Biochemist: The target is an allene oxide cyclase barrel-like domain-containing protein from Streptomyces: MQQLTRFPVTTGSVSQGDQVVVRSVLTDEAGNTVGETHGTCTTTRGIIQPGDEEAEQCLVTYTLPGGQITVQGMYFNYLDQGPFDNAITGGTGEYKKARGWVHSDTIRTTPPVKRRFTIHLV

The starting binder is a nanobody, numbered sequentially along its chain: QVQLQESGGGLVQAGGSLRLSCAASRSYIGSYRMNWYRQPPGMQRELVATISGSGKTEYADSVKGRFTISRDRARNTVYLQMNSLKPEDTGVYYCNALRVYGPSGVEEHYWGQGTQVTVSS

Here is the predicted structure of the unmutated complex.
């Protein structure tokens, strides 16, 4: 299940300052639900003409059985410029000492798109 | 929000060709993965062809070698060239723009209203 709400600055192209709120379900490799992602993204570089590349900064919380992990970083045209590494900024519960990064890649680029998140703790 | 309008559908005899167009407005197609879906009568909508923001293409097995997806960024338009049409290709063809939000994997889809393609035997 996915939820998305947009808060555009303008009614046209992707603009600097646009915000989006997103929620998605996390599954393990067998397809069992193991948690959720909750996030916000803000467009920092908009698209004004053909050929421009959008950039957005995102803050995401993973809600997992053992606690939460918070992650922050940049995304640039996800399907063409991934994979991405984003910094783990903190955690709760089992993850209260978490440091590291989350690697995300697209393992299926055609709809429905599959993303894999790999949590690297140091 | 991107808006999409398909055109170019119609009635064609088996073995014929059609070219579908999808004109986009209110945003630029380079920001999206652009897709063609079709919905055969009484069946679920199925992906037919896809082109990424960088121009990489993929096709359903049932249309490989017969259909070609392409785009024209200057005209903000995506095309589906359909050759060697079969009665099984009959359905409503939908243009679709896909954006994925990386930290969550959330897909955002924008749909056109569809254009009918009917292939007679």
């Amino acid at each position: 299940m996915q939820q998305l709400t947009r808060f555009p600055v303008t009614t046209g192209s992707v603009s600097q300052g646009d915000q989006v709120v997103v929620r998605s379900v996390l599954t393990d490799e067998a397809g069992n639900t193991v948690g959720e992602t909750h996030g916000t993204c803000t467009t920092t570089r908009g698209i004004i003409q053909p050929g421009d590349e959008e950039a957005e900064q995102c803050l995401v919380t993973y809600t997992l059985p053992g606690g939460q992990i918070t992650v922050q970083g940049m995304y640039f045209n996800y399907l063409d410029q991934g994979p991405f590494d984003n910094a783990i900024t903190g955690g709760t519960g089992e993850y209260k000492k978490a440091r590291g990064w989350v690697h995300s890649d697209t393992i299926r680029t055609t709809p429905p798109v599959k993303r894999r998140f790999t949590i690297h703790l140091v | 929000q991107v808006q999409l309008q398909e055109s170019g559908g119609g009635l064609v005899q088996a073995g014929g060709s059609l070219r579908l167009s999808c004109a986009a407005s209110r945003s630029y197609i380079g920001s999206y993965r652009m897709n063609w879906y079709r919905q055969p009568p009484g069946m679920q909508r199925e992906l037919v062809a896809t082109i990424s923001g960088s121009g990489k293409t993929e096709y359903a097995d049932s249309v490989k070698g017969r259909f070609t997806i392409s785009r024209d960024r200057a005209r903000n338009t995506v095309y589906l060239q359909m050759n060697s049409l079969k009665p099984e290709d009959t359905g409503v063809y939908y243009c679709n723009a896909l954006r994925v939000y990386g930290p969550s994997g959330v897909e955002e889809h924008y749909w056109g209203q569809g254009t009918q393609v009917t292939v007679s035997s």

How does it sit?

Structural biologist: Every structure and outcome here is computed, and none has been measured. CDR3 lies across the target's strands, with its Tyr101 against target Leu4, Val20 and Val22, and its Pro103 against Cys41, Cys58, Val60 and Tyr75. CDR2 hydrogen-bonds to target Asp80, while CDR1 reaches the loop around target Pro50.

Biochemist: What does R33Q+S54T do? In CDR1, Arg33 touches target Leu79 and Thr109; in CDR2, Ser54 hydrogen-bonds to target Asp80.

Structural biologist: This variant is a better predicted binder and becomes the working design. Gln33 keeps the Leu79 contact and a hydrogen bond to Thr109's backbone, and Thr54 still holds Asp80. Arginine's charge seems dispensable here, but these similar contacts don't explain the gain.

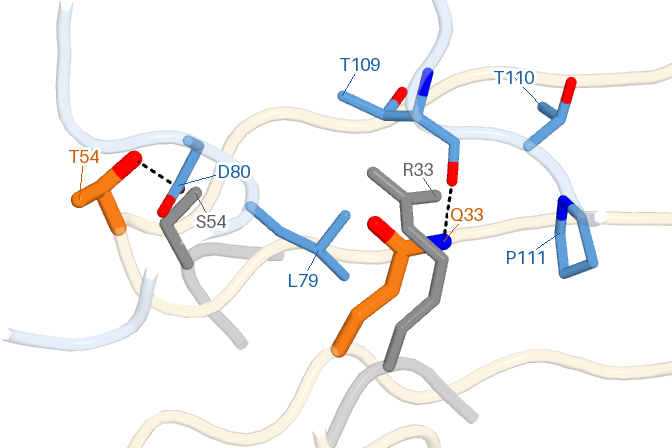
R33Q+S54T near target Leu79, Asp80 and Thr109, with old side chains gray, new ones orange and target residues blue. The close-ups each come from a single predicted structure, whose polar contacts are dashed; a bond that most other predictions lack is treated as absent in the text.

Biochemist: And Y110F, where CDR3's Tyr110 just grazes target Arg6?

Structural biologist: It ranks about level, so the working design stays. Phe110 makes no lasting contact, suggesting that the hydroxyl contributes little.

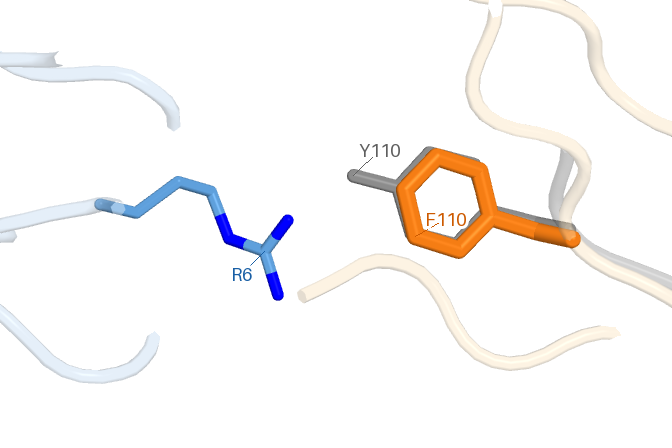
Y110F beside target Arg6.

Biochemist: How about S27F+R99S+G102N? CDR1's Ser27 brushes target Gly12 to Val14. In CDR3, Arg99 forms a salt bridge with target Glu54, and Gly102 skims target Glu56 and Arg115.

Structural biologist: That scores far below the working design. Asn102 reaches target Phe84 and Arg115, but neither Phe27 nor Ser99 holds the target. Losing the salt bridge may hurt, as may replacing a flexible glycine; the effects can't be separated.

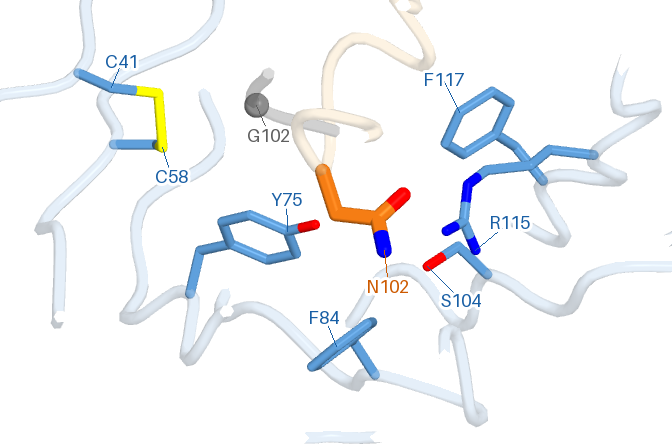
G102N among target Tyr75, Phe84 and Arg115.

Biochemist: CDR1's Tyr28 rests on target Ile47 through Pro50. What happens with Y28S?

Structural biologist: The variant ranks lower. Ser28 hardly reaches that loop, and nearby backbone hydrogen bonds disappear. The broad ring probably supplies packing that serine cannot.

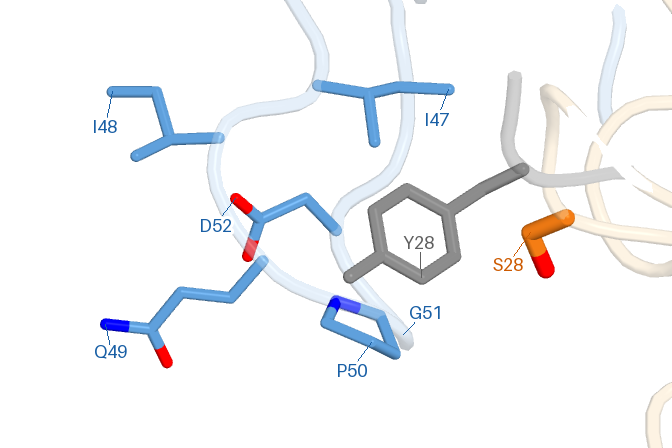
Y28S at the target loop from Ile47 to Asp52.

Biochemist: What of Y101M+S104Y in CDR3? Tyr101 lies against target Leu4 and Val20, and Ser104 against target Val22.

Structural biologist: It is a poorer predicted binder. Met101 touches Leu4 and Arg6 but loses Val20, while Tyr104 spreads over target Val22, Ser24, Thr37, Val60 and Phe117. That extra packing may not compensate for losing the ring at 101, or may itself crowd the loop.

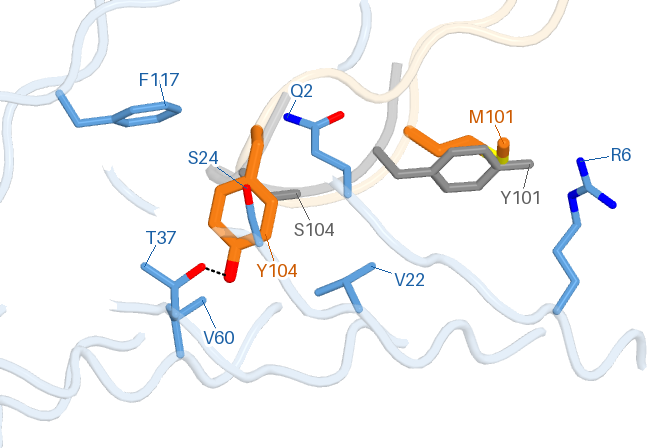
Y101M+S104Y with target Arg6, Val22, Ser24 and Phe117.

Biochemist: And T54H+E107I+E108H? Thr54 holds target Asp80. In CDR3, Glu107 hydrogen-bonds to target Val113's backbone, and Glu108 pairs with target Arg6.

Structural biologist: This one scores below the working design. His54 keeps Asp80 and adds target Tyr78, but Ile107 gives up the Val113 hydrogen bond and His108 the salt bridge. The missing glutamates are plausible causes, though neither is isolated.

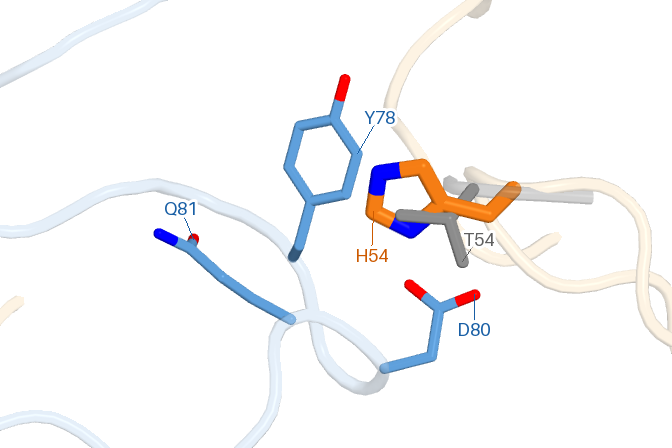
T54H near target Tyr78, Asp80 and Gln81.

Biochemist: What about R99I alone? Arg99 pairs with target Glu54 but also sits near the like-charged target Arg6.

Structural biologist: It ranks lower. Ile99 finds no stable partner, so the attraction to Glu54 apparently outweighs any repulsion from Arg6.

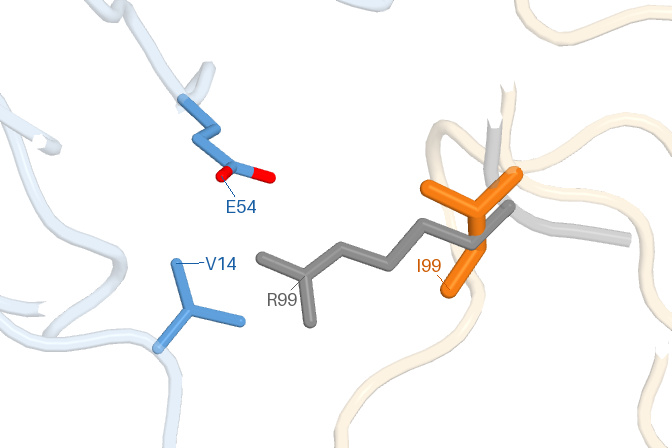
R99I with target Val14 and Glu54.

Biochemist: In CDR3, Leu98 touches target Leu79, and Tyr110 grazes target Arg6. How does L98Y+Y110W fare?

Structural biologist: It scores much the same and isn't kept. The nanobody shifts, Tyr98 meets target Gln81, and Trp110 still only brushes Arg6. New contacts may simply offset the backbone hydrogen bonds lost elsewhere.

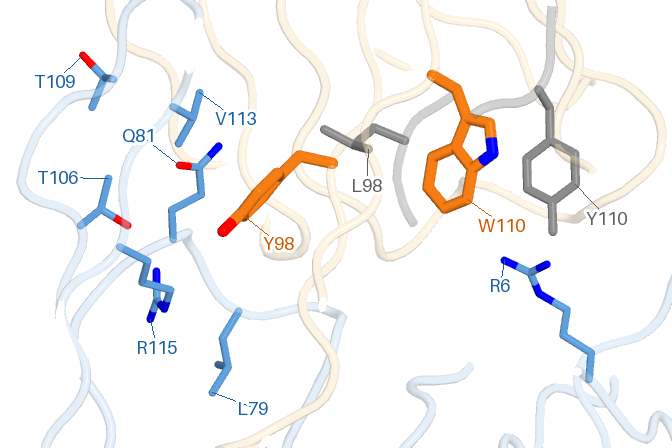
L98Y+Y110W with target Arg6, Leu79 and Gln81.

Biochemist: And L98P, at that same contact with target Leu79?

Structural biologist: That is a far poorer predicted binder. Pro98 still touches Leu79, so the local contacts don't explain it. Proline lacks a backbone NH and restricts the chain, which could distort the base of CDR3.

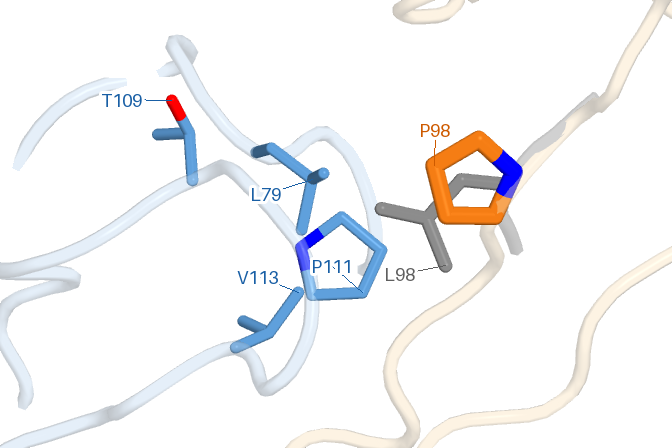
L98P near target Leu79 and Pro111.

Biochemist: What does E58I+S104D+G105P give? CDR2's Glu58 skims target Thr109 and Thr110, Ser104 touches target Val22, and CDR3's Gly105 brushes target Gln2.

Structural biologist: It ranks higher and becomes the working design. Ile58 settles against Thr110, and Asp104 hydrogen-bonds to target Ser24 and Thr37. Pro105 meets target Val113 and Arg115, with a backbone hydrogen bond to Gln2. A carboxylate suits those hydroxyls and proline may stiffen the loop, but the credit belongs to the set.

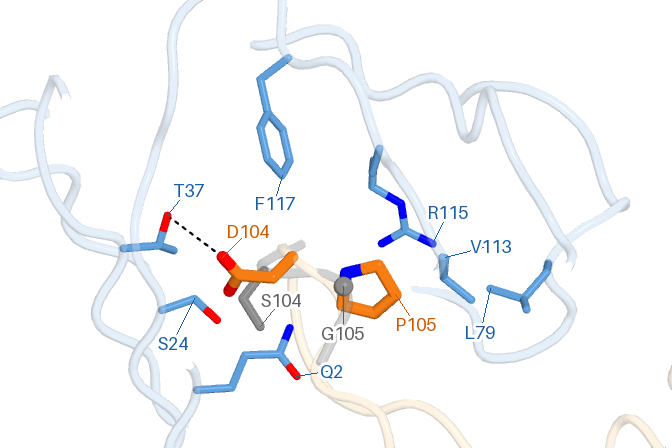
S104D and G105P with target Gln2, Ser24, Thr37, Val113 and Arg115.

Biochemist: How about R26N+Y101V+D104K? CDR1's Arg26 grazes target Thr11 and Gly12, Tyr101 covers target Leu4, Arg6 and Val20, and Asp104 bonds to target Ser24 and Thr37.

Structural biologist: The variant scores below the working design. Asn26 remains peripheral, Val101 loses Arg6, and Lys104 touches Ser24 without either hydrogen bond. Reduced packing and lost polar contacts could both contribute.

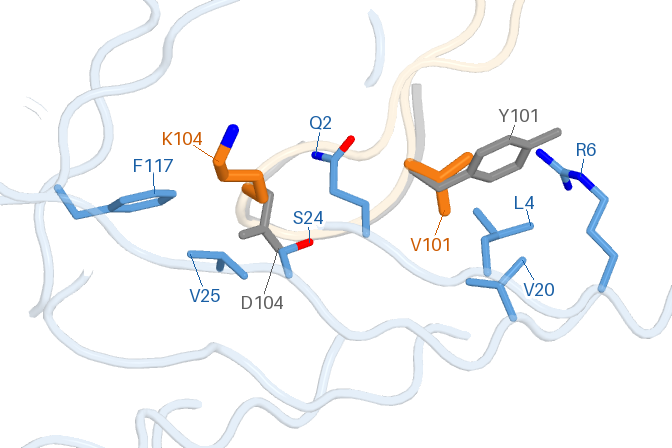
Y101V and D104K near target Leu4, Arg6, Val20 and Ser24.

Biochemist: And Y101R+G102I+V106I? Tyr101 has those same partners, Gly102's backbone bonds to target Glu56 and Arg115, and CDR3's Val106 touches target Gln2, Leu4 and Val22.

Structural biologist: It ranks far lower. Arg101 gains a salt bridge with Glu56, and Ile106 keeps valine's partners. Ile102 presses against target Cys41, Cys58 and Tyr75 but loses the backbone bonds. This turn may need glycine, although both of its replacements come with other mutations.

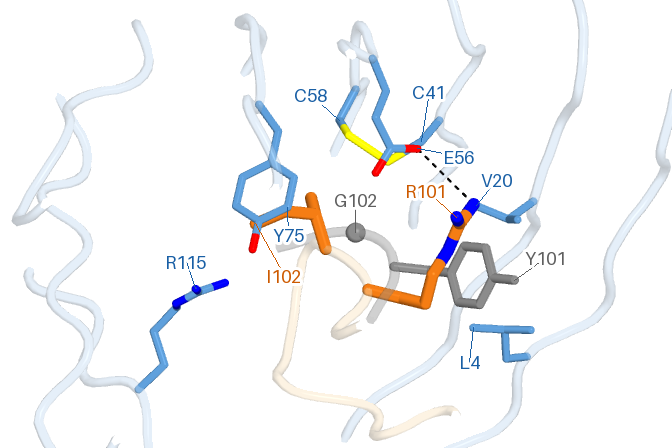
Y101R and G102I among target Leu4, Cys41, Glu56, Cys58 and Tyr75.

Biochemist: Pro103 nestles against target Thr37, Val60, Tyr75 and Phe117, and Asp104 bonds to target Ser24 and Thr37. What does P103F+D104A do?

Structural biologist: It makes a much poorer predicted binder. Phe103 finds plenty of hydrophobic contact but drops proline's backbone bond to target Arg115, and Ala104 cannot hydrogen-bond through its side chain. Loop shape and polar anchoring seem to matter more than bulk.

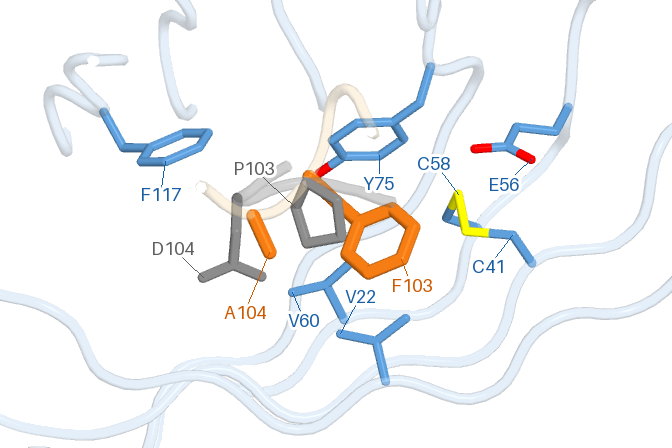
P103F+D104A with target Val22, Cys58, Val60 and Tyr75.

Biochemist: What about R99K+V100L+P105A? Arg99 contacts target Val14 and Glu54, CDR3's Val100 touches target Asn77 and Leu79, and Pro105 meets target Gln2, Val113 and Arg115.

Structural biologist: That scores below the working design. Lys99 keeps the salt bridge but loses Val14, Leu100 trades Asn77 for Val113, and Ala105 makes only glancing contact. Keeping the charge isn't sufficient here, perhaps because the packing loosens.

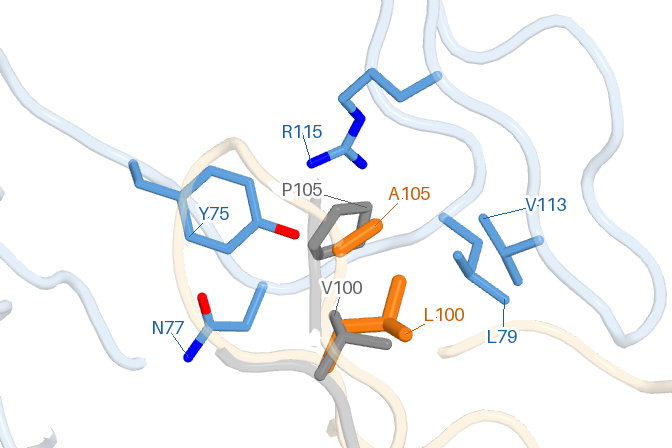
V100L and P105A near target Asn77, Leu79, Val113 and Arg115.

Biochemist: And G53R, where CDR2's Gly53 just brushes target Tyr78?

Structural biologist: It ranks higher and is carried forward. Arg53 lies against Tyr78, hydrogen-bonds to target Asp52's backbone and forms a salt bridge with target Glu54, which the binder's Arg99 gives up. A long, positive side chain appears to suit this acidic loop.

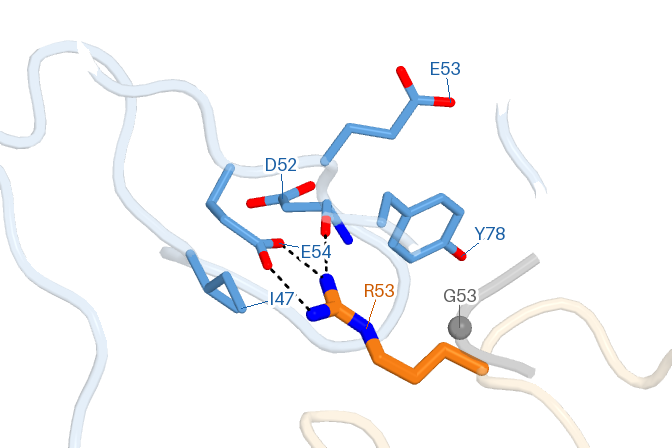
G53R with target Asp52, Glu54 and Tyr78.

Biochemist: Which design is best overall?

Structural biologist: The one carrying R33Q+G53R+S54T+E58I+S104D+G105P, a far better predicted binder than the start, with a confidently modelled interface: QVQLQESGGGLVQAGGSLRLSCAASRSYIGSYQMNWYRQPPGMQRELVATISRTGKTIYADSVKGRFTISRDRARNTVYLQMNSLKPEDTGVYYCNALRVYGPDPVEEHYWGQGTQVTVSS

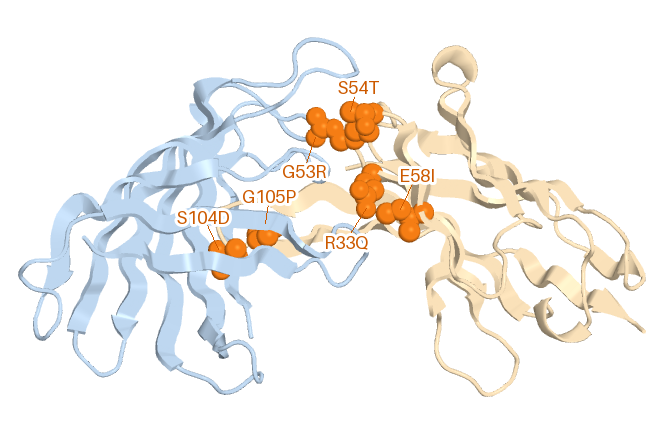
The final complex, with the target pale blue, the binder pale orange and the changed side chains as orange spheres.

Biochemist: So what does this target want from a binder?

Structural biologist: The predictions favor a CDR3 fitted closely to the strands: Tyr101 over target Leu4, Arg6 and Val20, a compact Gly102 and Pro103 turn, Asp104 at target Ser24 and Thr37, and Pro105 against target Val113. Glutamates at 107 and 108 bond to target Val113 and Arg6. Much of that evidence comes from combined mutations.

Single mutations support a large side chain like Tyr28 by target Pro50, arginine at 53 facing the acidic loop, and arginine over isoleucine at 99. The favored design also has hydroxyls at 52 and 54 for target Asp80, and Ile58 against target Thr110. The predictions argue against proline at 98, enlarging the turn at 102 and 103, and trading hydrogen bonds or salt bridges for extra bulk.